The starting design is a 94-residue minibinder that lays its strands against a calcineurin-like phosphoesterase from Colletotrichum.

Starting binder: LRIRIITIPVPRGMTLEELLSSPEFREELKEEIAESLRGNPRMLEKFLENFDDILDEELERVRRGERRPLGYFGFPLFYQYDNDTLMIVIPEKE

Target: MQYPQSSTGEYALLFREQYAVPDTKITILGCTLFSAIPAHAMTPVSNGLNDFRSIDGWTMEEHCREHQEDLRWLNDRVKSIASADPESKIVILTHYSPTVDSRAVEARHANNPLRFGFQTNLPNEDCWTSRNVKLWAFGHTHFNCDFTDEKSGTWVYTNQRGYNFESAAGFRQDHFLNLD

The two are predicted to dock like this:
Amino acid sequence: MQYPQSSTGEYALLFREQYAVPDTKITILGCTLFSAIPAHAMTPVSNGLNDFRSIDGWTMEEHCREHQEDLRWLNDRVKSIASADPESKIVILTHYSPTVDSRAVEARHANNPLRFGFQTNLPNEDCWTSRNVKLWAFGHTHFNCDFTDEKSGTWVYTNQRGYNFESAAGFRQDHFLNLD
Amino acid sequence: LRIRIITIPVPRGMTLEELLSSPEFREELKEEIAESLRGNPRMLEKFLENFDDILDEELERVRRGERRPLGYFGFPLFYQYDNDTLMIVIPEKE
């Protein structure tokens, strides 16, 4: 199931969406992603992140299961798109971070066990390593980054305004990302 | 193609239906997208003329449990919502 129609109503937080931009070779893929949380971090993450406090019935097991399902979908879509046209360009949009690179995380959180609740290292996943993936943008971290991963060539980007009482540094109202 | 990506915070604990029904949030969203479109006056005019209708249509889709990108400016408006942020994506052909 490449584009499930079952995400509805109060559970619409879990969108898996694909959009082919007309008259281009660009496809946009969007999902939540969630994160892979190792056993040693499960208790601190469960206690420290609002996701597990704010959503009744949402458990660590459900979070990790949805991560694996989103990841499988992303890998399948990237592989399928690249096979159908090797010149295709793919943009991935997620809420959670696809990288543990220090450029993508606020320094005060770099060794915090809570980081596993919003980022995942994907070094062997097709959706990360594919040369067709040109841009991966995300949110949720309230921290802004703009860099190219040297190994995969993927452009990693956030542009988060932040809260009125705690702005995210580096927000850029007028910034465009060129995908030529 | 160029793409603009903006992620804004949203009030915690509001469902997407409640958020899209909120006049305060609608004004914030309108201002944010309008700021992003100020360099494209034709698109900005179309957006402002149609903003409330676009949001009303999306709200009805959310109430019916339908899922789609928000995309009515001649561009897809992709959003993802959790209890924390809304990501807005505006692709433009040059």

The binder's first strand forms backbone hydrogen bonds with the target's Leu177, Asn159 and Arg161. Its third and fourth strands cover the target's Tyr19, Leu93, His95 and Phe138, while its second helix makes salt bridges to the target's Arg161 and Asp174. All structures and binding effects here are computed by a model, not measured. Each variant carries swaps in the binder and is compared with the parent, the best design so far.

What happens on changing leucine 1 to methionine and proline 69 to leucine? The pair is predicted to be tolerated, without gain, so the parent stays. At the binder's tip, Met1 keeps the target's Ile26 and trades Val21 for Thr24. Loop residue 69 moves from the target's Glu17 to Gly30 and Cys31, apparently exchanging one contact for another.

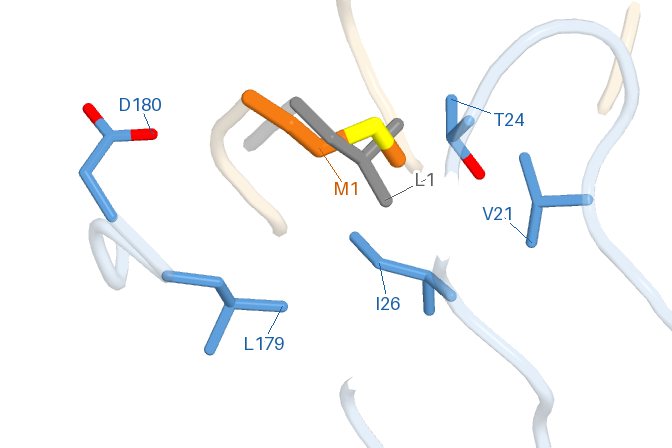
Leucine 1 to methionine near the target's Val21, Thr24 and Ile26, with the old side chain gray, the new one orange and target residues blue. Throughout, dashed lines are the polar contacts of just the one model drawn; the text goes by what most predictions agree on, which may be fewer bonds.

How about arginine 38 to lysine with arginine 67 to serine? This variant scores level with the parent and is set aside. Lysine, still positive, preserves the helix's salt bridge to the target's Asp174. The small Ser67 only grazes the target's Phe15, suggesting that the arginine's packing there contributes little.

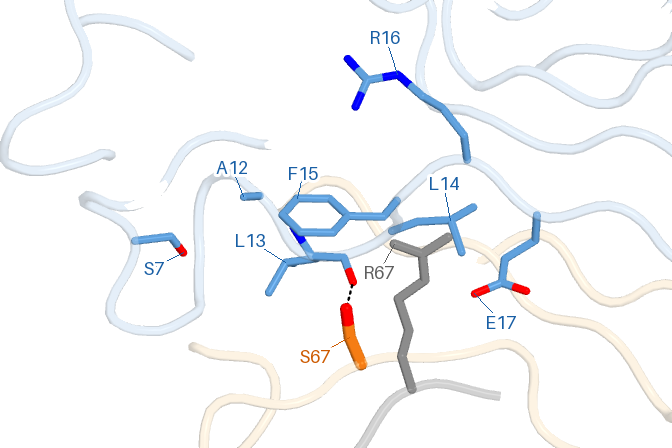
Arginine 67 to serine, with the target's Ala12, Phe15 and Glu17.

What does arginine 68 to glycine do? It is predicted to boost binding and becomes the parent. The contacts hardly explain why: the arginine merely brushes the target's Tyr3 and Glu17, and the glycine brushes Phe15. Perhaps a more flexible loop lets the binder settle better.

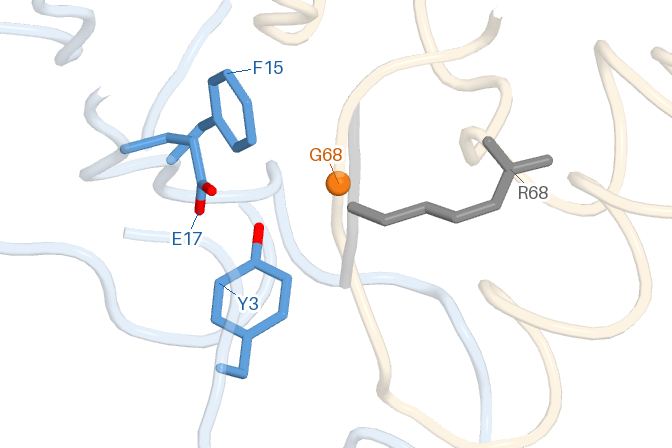
Arginine 68 to glycine, with the target's Tyr3, Phe15 and Glu17.

Does proline 91 to methionine, in the fourth strand, matter? By the model, binding is about as likely as before, and the swap is not kept. Methionine reaches the target's hydrophobic Val21 and Ile28, where proline has no steady partner. However, the binder's Leu1 loses its backbone bond to the target's Leu179, which may offset the gain.

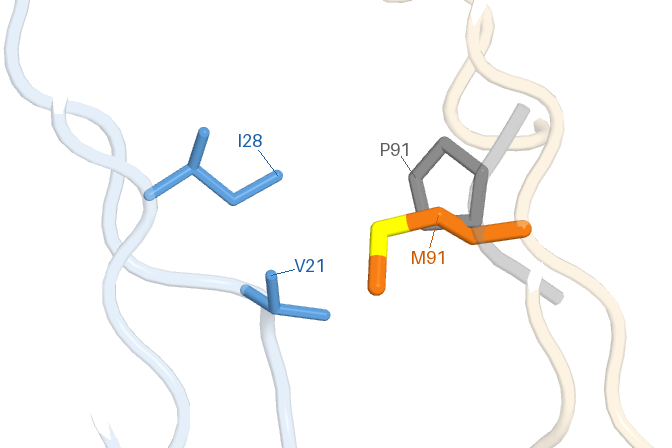
Proline 91 to methionine, with the target's Val21 and Ile28.

What follows from leucine 1 to histidine, glutamate 35 to aspartate, and phenylalanines 75 and 78 each to methionine? The modelled interface deteriorates, so the parent stands. His1 trades the target's Val21 for Thr24, and both methionines touch its Tyr19. The shorter Asp35 nearly lets go of the target's Gln173, and the binder's Gln80 loses a hydrogen bond to the target's Leu93 backbone. No single swap can be blamed.

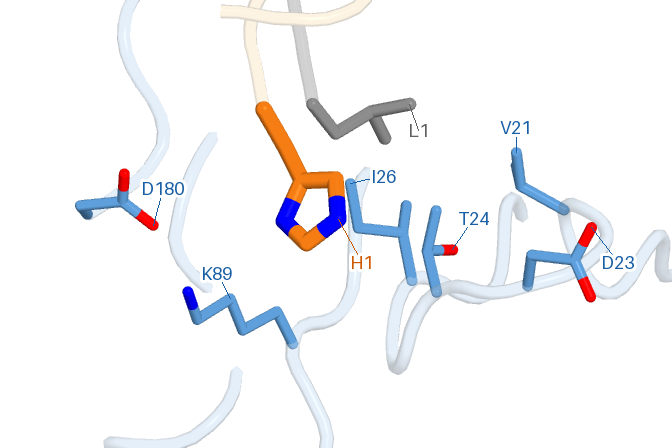
Leucine 1 to histidine, with the target's Val21, Thr24 and Ile26.

And leucine 1 to methionine with phenylalanine 78 to tyrosine? The score is essentially unchanged, and neither is adopted. Met1 again reaches the target's Thr24. In the third strand, Tyr78 keeps an aromatic ring against the target's Tyr19 and Ile28 and adds Val21 as the binder shifts, to no evident benefit.

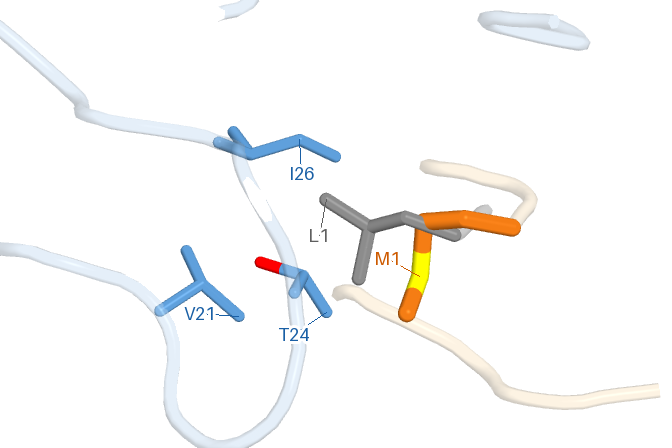
Leucine 1 to methionine, with the target's Val21, Thr24 and Ile26.

What comes of arginine 4 to glutamine, glutamine 80 to phenylalanine, asparagine 83 to isoleucine and proline 91 to methionine? Together they are predicted to be advantageous, and all carry forward. The binder repositions, with Gln4 still on the target's Phe176. Phe80 gives up hydrogen bonds to the target's Cys31 and Leu93 backbone but packs across Gly30, Cys31, Leu93 and Thr94. Ile83 and Met91, replacing unengaged residues, meet the target's His95 and its Val21 and Ile28, respectively. Broader nonpolar coverage plausibly helps, though Met91 alone brings no gain.

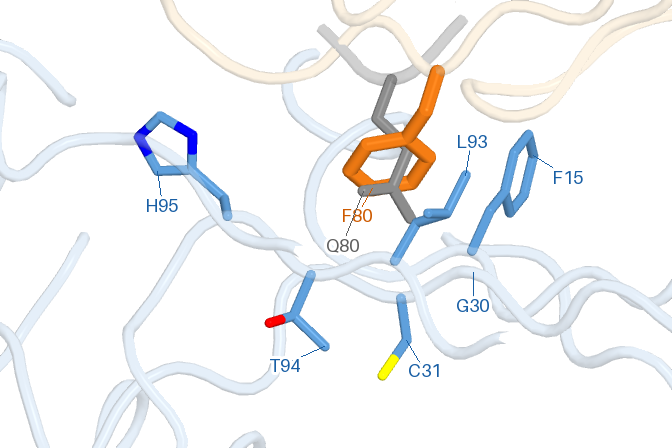
Glutamine 80 to phenylalanine, with the target's Gly30, Cys31, Leu93 and Thr94.

How do leucine 1 to glutamate and aspartate 82 to tryptophan fare? They are predicted to leave binding much the same, and the parent remains. Glu1 gains a salt bridge to the target's Lys89 but sits near its like-charged Asp180. Trp82 sacrifices a hydrogen bond to the target's Thr32 while spreading over Phe15, Thr94 and His95. These exchanges may cancel.

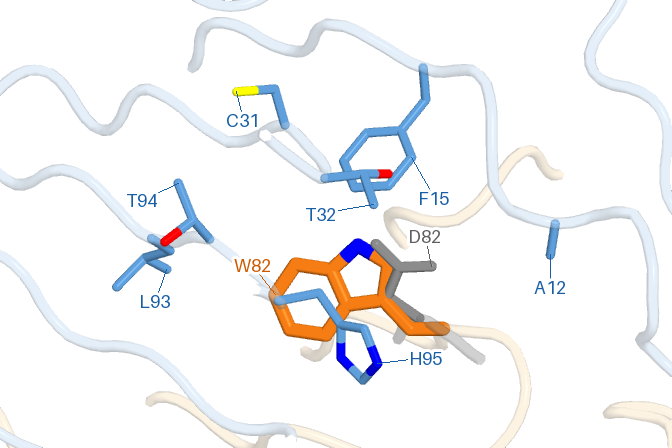
Aspartate 82 to tryptophan, with the target's Phe15, Thr32, Thr94 and His95.

What if we change isoleucine 6 to phenylalanine, arginine 38 to tyrosine, isoleucine 83 to valine and aspartate 84 to valine? This variant scores far below the parent and is dropped. Phe6 adds the target's Asn159 to its Phe171 contact, but uncharged Tyr38 forfeits the salt bridge to Asp174. Val83 leaves the target's His95 for Tyr3, and Val84 makes only glancing contacts. The binder shifts, and its Arg12 parts from the target's Asp51. Lost charge pairing may contribute, but the swaps cannot be separated.

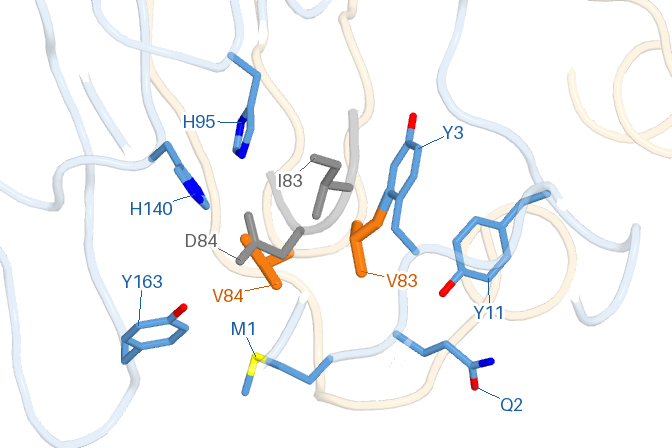
Isoleucine 83 and aspartate 84 each to valine, with the target's Tyr3, His95, His140 and Tyr163.

Where do glutamate 35 to threonine and phenylalanine 78 to tyrosine lead? The modelled interface improves, making this the parent. Both positions keep their target partners: Gln173 for Thr35, and Tyr19, Val21 and Ile28 for Tyr78. Along the helix, the binder's Glu28 gains a salt bridge to the target's Arg161, and its Arg38 bonds to the target's Gln173 backbone. A better-seated helix is a plausible explanation, though neither swap is tested alone.

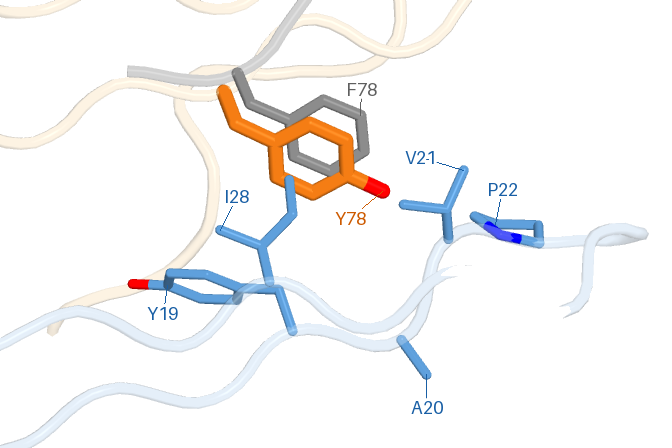
Phenylalanine 78 to tyrosine, with the target's Tyr19, Val21 and Ile28.

What about proline 9 to threonine, in the first strand? It is predicted to diminish binding sharply and is discarded. Proline lies against the target's Arg161, Gly162 and Tyr163, whereas threonine touches His142 instead. The binder moves, losing other contacts with the target's Leu177 and Asp51. Proline's rigid ring probably both fits this loop and holds the strand in place.

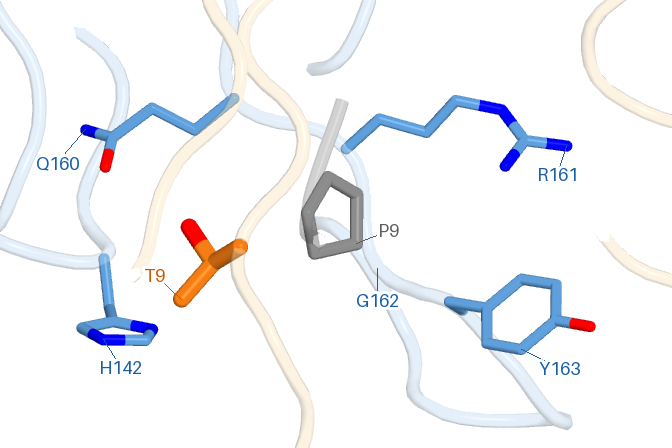
Proline 9 to threonine, with the target's His142, Arg161, Gly162 and Tyr163.

Does isoleucine 3 to valine make a difference? It is predicted to be tolerated, though with no advantage, so isoleucine stays. Valine, also branched and suited to strands, retains the backbone bond to the target's Leu177 and the packing on Leu177 and Leu179.

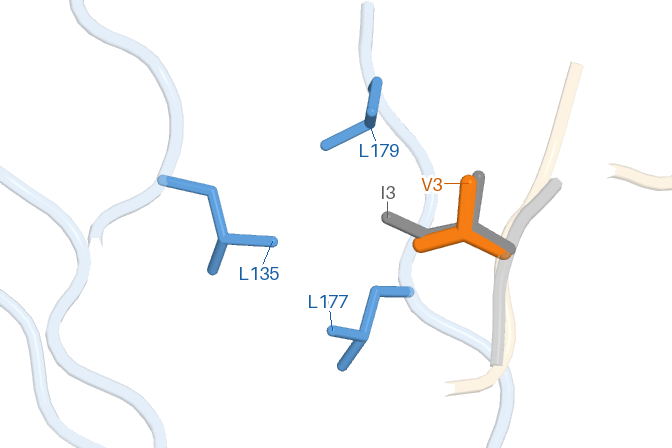
Isoleucine 3 to valine, with the target's Leu135, Leu177 and Leu179.

What results from proline 9 to glutamate with isoleucine 83 to proline? The variant is less likely to bind, by the model, and is left behind. Of proline's target partners, Glu9 keeps only Tyr163. Pro83 loses the isoleucine's hold on the target's Tyr11, His95 and Tyr96, and the binder's helix sheds bonds to Arg161 and Gln173. Either swap could be responsible.

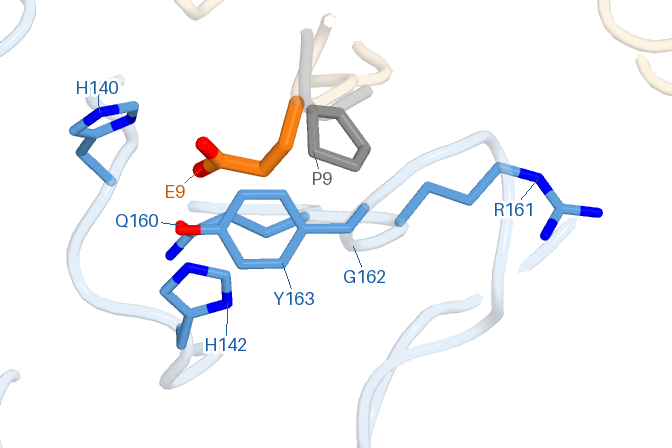
Proline 9 to glutamate, with the target's Arg161, Gly162 and Tyr163.

How does phenylalanine 80 to leucine compare? It scores about even with the parent, which is retained. Leucine misses the target's Cys31 but still covers Gly30, Leu93 and Thr94, so this patch seems to accept nonpolar bulk without requiring a ring.

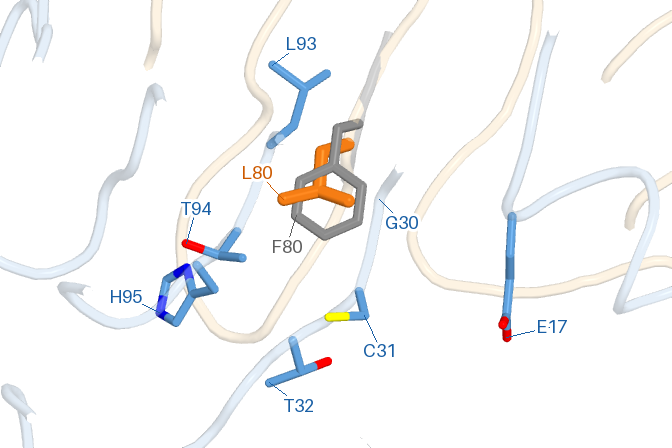
Phenylalanine 80 to leucine, with the target's Gly30, Cys31, Leu93 and Thr94.

And glutamate 28 to arginine with isoleucine 83 to leucine? The combination is predicted to be damaging and is not kept. Reversing the helix residue's charge removes its salt bridge to the target's Arg161. Leu83, branched differently from isoleucine, keeps the target's His95 but loses Tyr11 and Tyr96. Both losses may count.

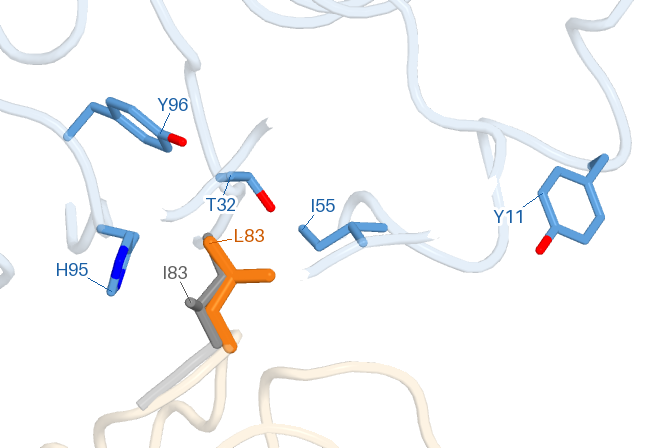
Isoleucine 83 to leucine, with the target's Tyr11, His95 and Tyr96.

The best design therefore carries Gln4, Thr35, Gly68, Tyr78, Phe80, Ile83 and Met91. It scores far above the start, with a confidently predicted interface.

Final binder: LRIQIITIPVPRGMTLEELLSSPEFREELKEEIATSLRGNPRMLEKFLENFDDILDEELERVRRGERGPLGYFGFPLYYFYDIDTLMIVIMEKE

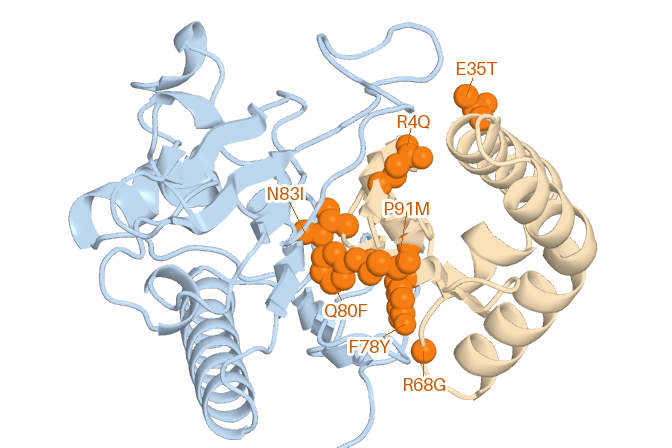
The final complex, with the target pale blue, the binder pale orange and side chains that differ from the start as orange spheres.

So what does this target want? The predictions favor a first strand bonded to the target's Leu177, Asn159 and Arg161 backbone, with isoleucine or valine at binder position 3 and proline at 9. They favor hydrophobic cover from the other strands: an aromatic residue at 78 for the target's Tyr19, Val21 and Ile28, and phenylalanine or leucine at 80 for its Leu93 and Thr94. Isoleucine at 83 appears to suit the target's Tyr11, His95 and Tyr96, although that evidence comes from combined swaps.

Around this core, the preferred design has glycine at 68, acidic residues at 28 and 32 facing the target's Arg161, and arginines at 12 and 38 near its Asp51 and Gln173. The clearest thing to avoid is replacing the binder's Pro9. More tentatively, avoid replacing Ile83, reversing the charge at 28 or removing the charge at 38.